The target is a PAS domain-containing protein from Thalassobaculum.

Target sequence: MTITQNNQRSEDDAVSEAETGQPVQTGTDTPRSGQEELDMDGIGDFPMLAACLAAWKAARQGDDLPASLDVAELPEAVLDYTMLLDYLPAQRDAAVRMVGTYIGEKAAFKAHGMTVRAFFEERDAEVVTDSLRRIAESRMPSLARRTFVPIAGAPMRYVRLILPLSANGQSVTGFFKTIEPSSLTSETDAPA

Starting binder: MSEIERLVIYLYIKFGFSPISEEDEKELDRLVKEFENSDDKEKAVEPILKFFENVFGVDLSSLN

A model of the two together, with the target as the first chain:
Amino acid sequence: MTITQNNQRSEDDAVSEAETGQPVQTGTDTPRSGQEELDMDGIGDFPMLAACLAAWKAARQGDDLPASLDVAELPEAVLDYTMLLDYLPAQRDAAVRMVGTYIGEKAAFKAHGMTVRAFFEERDAEVVTDSLRRIAESRMPSLARRTFVPIAGAPMRYVRLILPLSANGQSVTGFFKTIEPSSLTSETDAPA
Amino acid sequence: MSEIERLVIYLYIKFGFSPISEEDEKELDRLVKEFENSDDKEKAVEPILKFFENVFGVDLSSLN
């Protein structure tokens, strides 16, 4: 699977891009995962995530966090890219309740009950758990671009949304995390 | 990945993130394995639907 870097230049540089636009640092060489927070106002560039955010907003009652979402409002394809997490604030962690098919061979019930710190490599686990903590503290969704650098290949990039959920309306008890499927390739930023 | 996993994700999202006990989690794992090993999937799914009805206090018969 080949994933080209698809960065922040969707309107004026993604169409006419003929050169590398970043400083040397994006070039070669930083074999590390990373995360860039995105402005939620830009979620319209990610239509499946936008639908998930709309479902979350519709499920809220006042300032209360939702415990569930209306599944009819979710794009069916997004379920394959979804991870459901139980928040474990005392352990500064989260437990995987379910993962969708795209999360790969770790998916299904083999991942059930694993913590984020066990499920992800240590470097990624620190990024993920810190993001979950900040979302739980703010009680607000998070939109971010992530870079994953595999051992022997080009970086994989994707845009993900994390929605806080609450069994009691007040404190975050879980998360709905999902990925815009088209963001996994560099050539999917321009629809037909 | 099997369609039972998609069903379970769907049911969790639909009925919410109410806490479930470790015993209930193990029971669901057992039921899914029985489904996966069954020759009659339509029959084997019924215990899983009843599990969700019991744990989350819902009535899935309206899905008929």
């Amino acid at each position: 699977m080949t994933i080209t870097q698809n960065n922040q230049r969707s309107e004026d540089d993604a169409v006419s891009e003929a050169e590398t636009g970043q400083p040397v640092q994006t070039g070669t060489d930083t074999p590390r995962s990373g995360q860039e927070e995105l402005d939620m106002d830009g979620i319209g560039d990610f239509p499946m995530l936008a639908a998930c955010l709309a479902a979350w907003k519709a499920a809220r009652q006042g300032d209360d966090l939702p415990a569930s979402l209306d599944v009819a409002e979710l794009p069916e394809a997004v379920l394959d890219y979804t991870m459901l997490l139980d928040y474990l604030p005392a352990q500064r962690d989260a437990a995987v309740r379910m993962v969708g098919t795209y999360i790969g061979e770790k998916a299904a019930f083999k991942a059930h009950g694993m913590t984020v710190r066990a499920f992800f490599e240590e470097r990624d686990a620190e990024v993920v758990t810190d993001s979950l903590r900040r979302i739980a503290e703010s009680r607000m969704p998070s939109l971010a671009r992530r870079t994953f650098v595999p051992i022997a290949g080009a970086p994989m990039r994707y845009v993900r949304l994390i929605l806080p959920l609450s069994a009691n309306g007040q404190s975050v008890t879980g998360f709905f995390k999902t990925i815009e499927p088209s963001s996994l390739t560099s050539e999917t930023d321009a629809p037909a | 990945m099997s369609e039972i996993e998609r069903l379970v994700i769907y049911l969790y999202i639909k009925f919410g993130f109410s806490p479930i006990s470790e015993e209930d989690e193990k029971e669901l794992d057992r039921l899914v394995k029985e489904f996966e090993n069954s020759d009659d999937k339509e029959k084997a799914v019924e215990p899983i639907l009843k599990f969700f009805e019991n744990v989350f206090g819902v009535d899935l018969s309206s899905l008929n």

All structures and binding effects described here come from computation, not from experiment.

## Step 1: Positions 6, 13 and 19

Problem: The starting binder is the first template, the design to beat. Say what p.Arg6Thr, p.Ile13Lys and p.Pro19Gln together do to its interaction with the target.

Solution: They are predicted to loosen it greatly, so the template stays. No reliable pose emerges. In the template's first helix, Arg6 forms salt bridges with target Glu76 and Asp80, while Ile13 nestles among target Leu69, Val71, Leu74, Leu84 and Phe176. Loop residue Pro19 only grazes the target. Burying lysine in that oily pocket is a plausible cost, though the swaps are not separated.

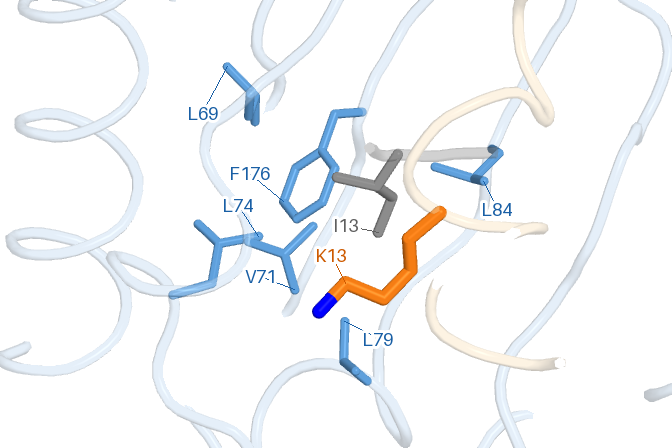
The p.Ile13Lys swap overlaid on the template's pose, old side chain gray and new orange, with target Leu69, Val71, Leu84 and Phe176 in blue. Only one of the repeated predictions is pictured each time, with dashes for its possible hydrogen bonds; only those that persist from model to model count as bonds in the text.

## Step 2: Positions 9 and 17

Problem: True or false: the variant with p.Ile9Glu and p.Phe17Tyr binds less tightly than the template.

Solution: True, predicted binding is weaker, and the template stays. The pose is uncertain. Ile9 in the first helix rests on target Met98, and loop residue Phe17 on target Leu84, Leu165 and Gly174. Both swaps bring polar groups to nonpolar surfaces, so either could be responsible.

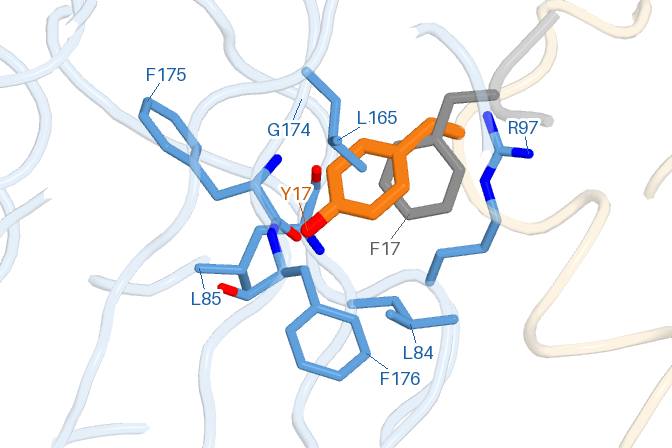
The p.Phe17Tyr swap overlaid on the template's pose, near target Leu84, Leu165 and Gly174.

## Step 3: Positions 10 and 33

Problem: Predict the direction in which p.Tyr10Lys with p.Lys33Glu shifts affinity.

Solution: Upward; computed affinity rises, and this becomes the template. Like the tyrosine, Lys10 in the first helix touches target Val71, but it also reaches Leu79 and forms a salt bridge with Glu76. Lysine's greasy stem and charged tip seem suited to this mixed surface. Position 33, in the second helix, makes no lasting contact either way, but may still contribute.

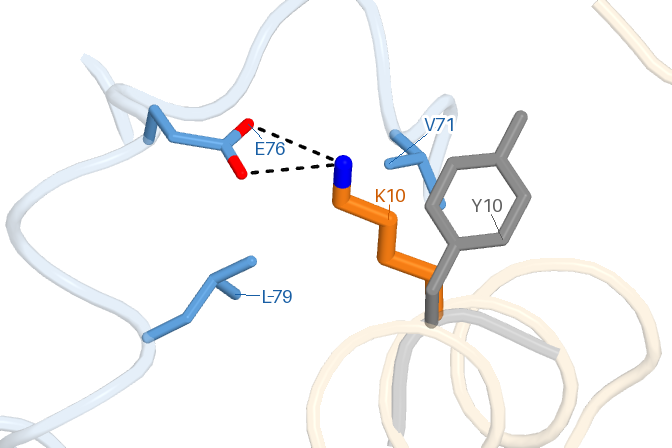
The p.Tyr10Lys swap beside target Val71, Glu76 and Leu79.

## Step 4: Position 18

Problem: Is the p.Ser18Lys variant a stronger binder than the template?

Solution: Yes, it is modelled as stronger and is carried forward. Loop residue Ser18 has a backbone hydrogen bond to target Arg97, whereas Lys18 merely brushes target Ala67 and Ser68. Its own contacts explain little. The loop may settle better, since binder Gly16 now bonds to Arg97 and binder Phe17 leans on it.

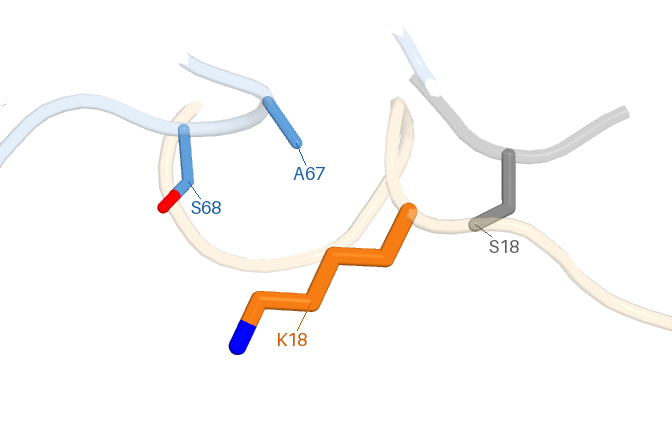
The p.Ser18Lys swap near target Ala67 and Ser68.

## Step 5: Position 9

Problem: Say what p.Ile9Tyr does to the interaction.

Solution: It loosens the predicted interaction, so the template stays. Tyr9 keeps isoleucine's contacts with target Met98 and Val99, adds Leu79 and Leu84, and hydrogen-bonds to the Thr82 backbone. However, binder Glu5 loses its hydrogen bond to target Thr101, and binder Arg6 its salt bridge to Glu76. Accommodating the hydroxyl-bearing ring may shift the helix.

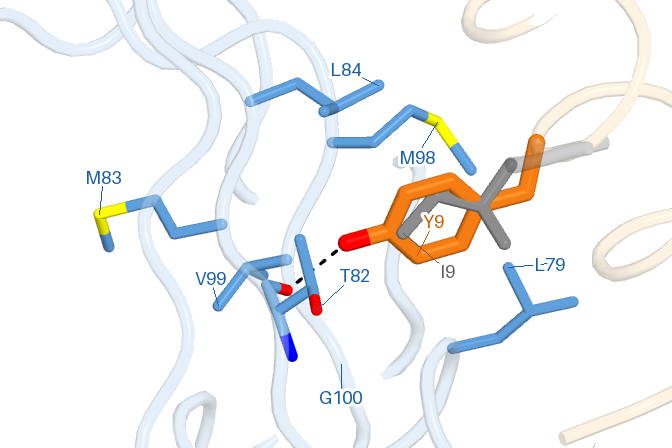
The p.Ile9Tyr swap among target Leu79, Thr82, Leu84, Met98 and Val99.

## Step 6: Positions 5 and 6

Problem: True or false: combining p.Glu5Pro and p.Arg6Pro gives looser binding than the template.

Solution: True, by prediction, and neither swap is kept. The prolines make no steady contact, giving up Glu5's bond to target Thr101 and Arg6's salt bridges to Glu76 and Asp80. Binder Ile13 also loses its backbone bond to target Leu69. Consecutive prolines, lacking amide hydrogens, probably distort the first helix.

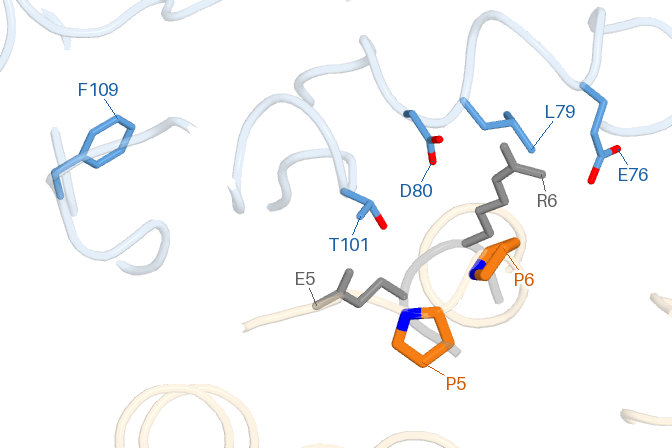
The p.Glu5Pro and p.Arg6Pro swaps near target Glu76, Asp80 and Thr101.

## Step 7: Positions 4 and 12

Problem: In which direction do p.Ile4Pro and p.Tyr12Leu move affinity?

Solution: Sharply upward in the model, giving a new template. Both lie in the first helix. Position 4 has no steady target contact before or after, and Leu12 touches the same target residues as tyrosine: Leu84, Arg97 and Met98. Binder Glu25 gains a salt bridge with Arg97, perhaps because leucine leaves more room. Neither swap can be credited alone.

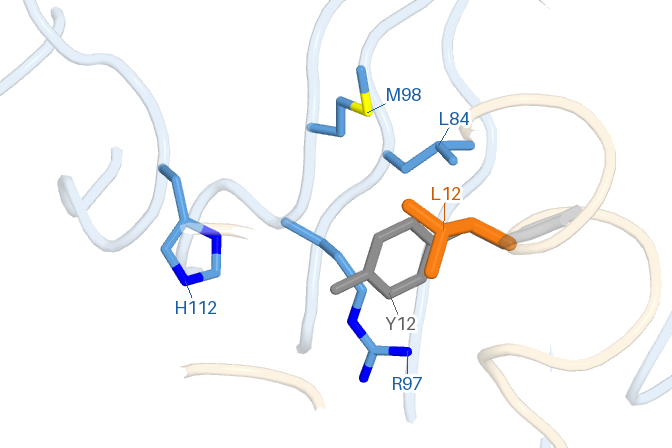
The p.Tyr12Leu swap against target Leu84, Arg97 and Met98.

## Step 8: Positions 1 and 12

Problem: Does the variant with p.Met1Glu and p.Leu12Glu bind more strongly than the template?

Solution: No, predicted binding is equivalent, and the template stays. Glu1, at the binder's tip, abandons methionine's contacts with target Leu79, Asp80, Gly100 and Thr101. Glu12 trades leucine's packing for a salt bridge with target Arg97, while binder Ile9 packs more widely. Gains and losses may cancel.

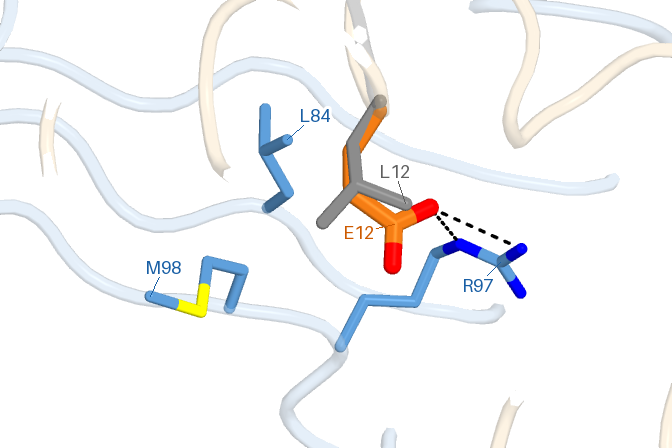
The p.Leu12Glu swap beside target Leu84, Arg97 and Met98.

## Step 9: Positions 10 and 12

Problem: Say what p.Lys10Tyr with p.Leu12Phe does to the interaction.

Solution: The pair loosens the modelled interaction greatly and is dropped. Tyr10 still touches target Val71 and Leu79 but cannot form the salt bridge with Glu76. Phe12 retains target Arg97 and Met98 but loses Leu84. Lost charge pairing and a poorly fitting ring may both matter.

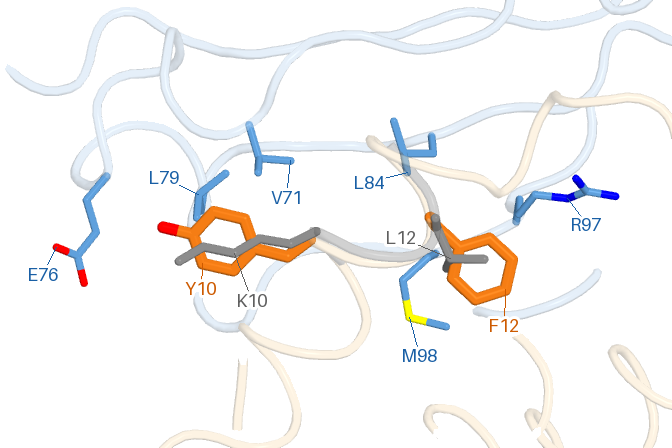
The p.Lys10Tyr and p.Leu12Phe swaps with target Val71, Glu76, Leu84, Arg97 and Met98.

## Step 10: Positions 19, 32 and 37

Problem: True or false: p.Pro19Lys, p.Val32Leu and p.Asn37Asp together weaken binding.

Solution: False; tighter binding is expected, and all three enter the template. Lys19 touches target Ala167, as proline does. In the second helix, the longer Leu32 keeps target His112 and also reaches Arg97. Asp37 turns a glancing contact with target Lys110 into a salt bridge. Added reach and complementary charge are plausible contributors, untested separately.

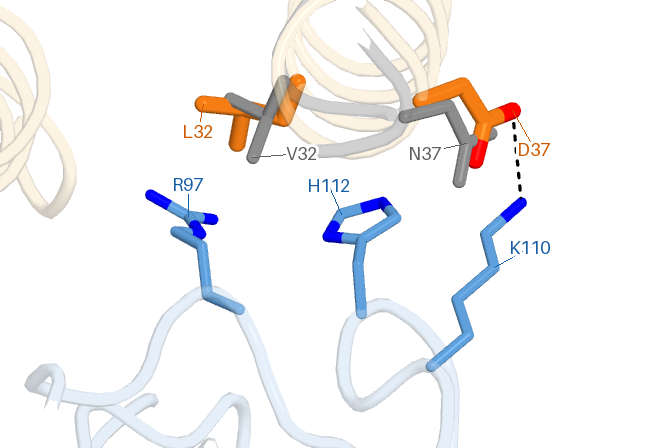
The p.Val32Leu and p.Asn37Asp swaps near target Arg97, Lys110 and His112.

## Step 11: Positions 12 and 13

Problem: Predict how p.Leu12Gly with p.Ile13His shifts affinity.

Solution: Steeply downward in the prediction, so the template stays. No dependable pose is found. Glycine removes the side chain covering target Leu84, Arg97 and Met98 and tends to destabilize helices. Histidine brings a polar ring to isoleucine's hydrophobic pocket. Either could undermine docking.

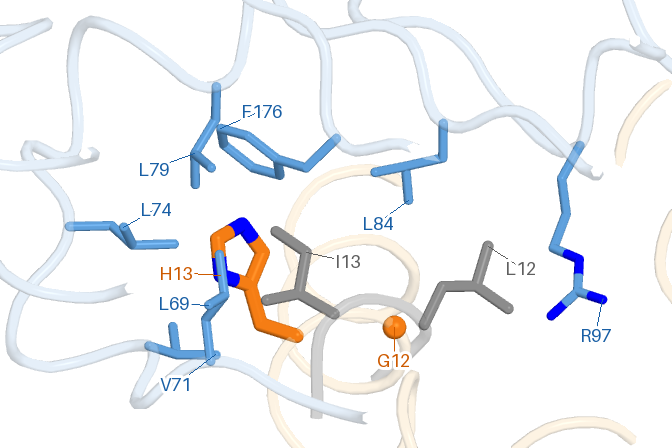
The p.Leu12Gly and p.Ile13His swaps overlaid on the template's pose, with target Leu69, Leu84, Arg97 and Phe176.

## Step 12: Positions 14 and 25

Problem: Is the variant with p.Lys14Gln and p.Glu25Gln a stronger binder than the template?

Solution: No, it is computed to be about equal and is not adopted. In the first helix, Gln14 replaces lysine's faint contacts with a hydrogen bond to the target's Val71 backbone. In the second, neutral Gln25 forfeits the salt bridge with target Arg97. One may offset the other.

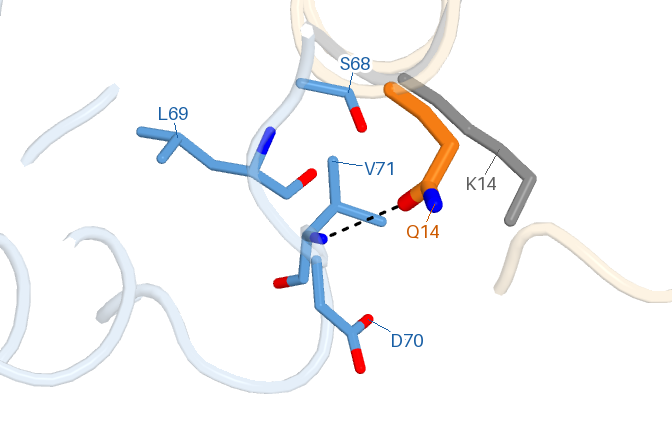
The p.Lys14Gln swap near target Ser68, Leu69 and Val71.

## Step 13: Position 9

Problem: Say what p.Ile9Phe does to the interaction.

Solution: Nothing notable; the predicted interaction holds, and the template stays. Phe9 keeps target Thr82 and Met98 and adds Leu84, Val99 and Gly100, without evident benefit. A ring apparently fits, hinting that tyrosine's hydroxyl is the difficulty in step 5, although the templates differ.

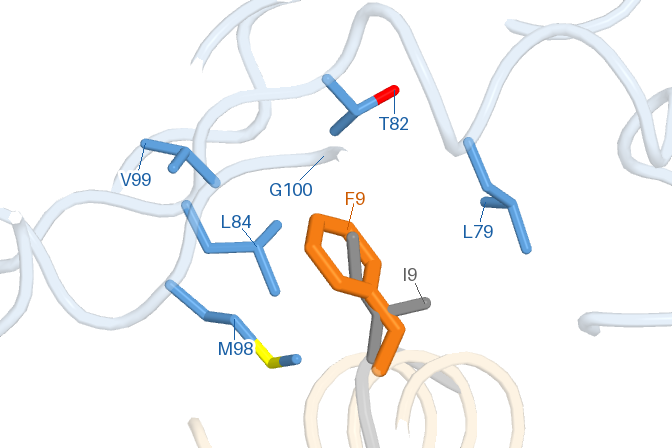
The p.Ile9Phe swap among target Thr82, Leu84, Met98, Val99 and Gly100.

## Step 14: Positions 18 and 29

Problem: True or false: the variant with p.Lys18Ser and p.Asp29Lys binds less tightly than the template.

Solution: True, far less tightly in the model, so both are dropped. Ser18, which only skims target Arg97, undoes the favorable swap of step 4. In the second helix, Lys29 still hydrogen-bonds to target His112 but brings positive charge toward a region containing target Lys110. Binder Val8 loses target Met98 and binder Leu12 loses Leu84, suggesting a shifted pose.

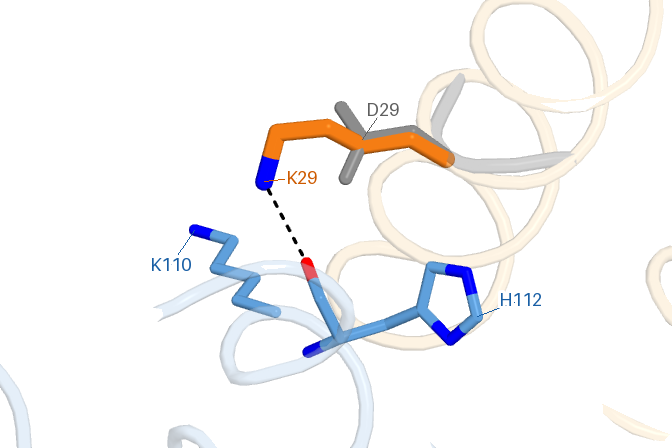
The p.Asp29Lys swap near target Lys110 and His112, with the old binder overlaid on the new pose.

## Step 15: Positions 10 and 29

Problem: Which way do p.Lys10Tyr and p.Asp29Glu shift affinity?

Solution: Downward; predicted affinity falls substantially, and the template stays. Tyr10 keeps target Val71 but loses Leu79 and the Glu76 salt bridge. Glu29 touches target His112 without aspartate's hydrogen bond. Steps 3 and 9 also point toward lysine at position 10, though none isolates it.

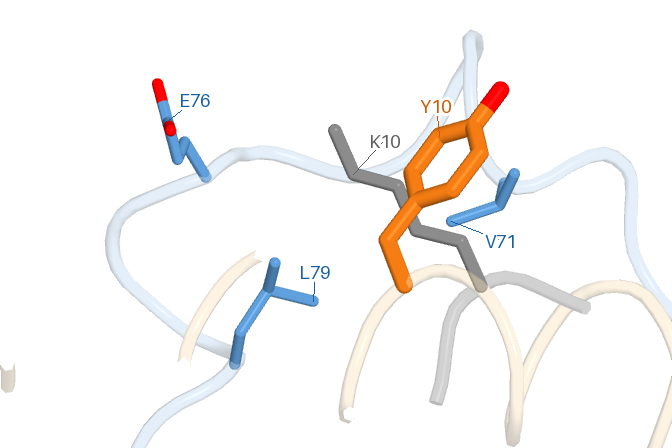
The p.Lys10Tyr swap beside target Val71, Glu76 and Leu79.

## The overall best design

The template from step 10 has a confidently modelled interface and is predicted to bind far better than the starting binder.

Final sequence: MSEPERLVIKLLIKFGFKKISEEDEKELDRLLEEFEDSDDKEKAVEPILKFFENVFGVDLSSLN

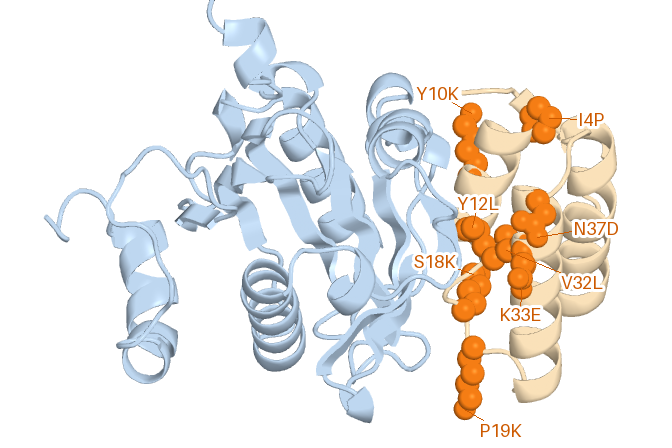
The final complex, target pale blue and binder pale orange, with side chains that differ from the start as orange spheres.

The predictions favor a hydrophobic core: binder Ile13 in the pocket around target Leu69 and Phe176, Phe17 against target Leu84 and Leu165, and isoleucine or phenylalanine at position 9 against target Met98. At position 12, leucine appears preferable to an aromatic ring, and glutamate can be tolerated beside target Arg97.

Around this core, they favor complementary charges: binder Arg6 and Lys10 toward target Glu76, Glu25 toward Arg97, and Asp37 toward Lys110. Lysine is favored at binder position 18, and the best design holds Asp29 and Leu32 against target His112.

They argue against tyrosine at position 9 and, on evidence from combined swaps, against polar side chains at 9, 13 or 17, prolines at 5 and 6, tyrosine at 10, glycine at 12, and replacing Asp29.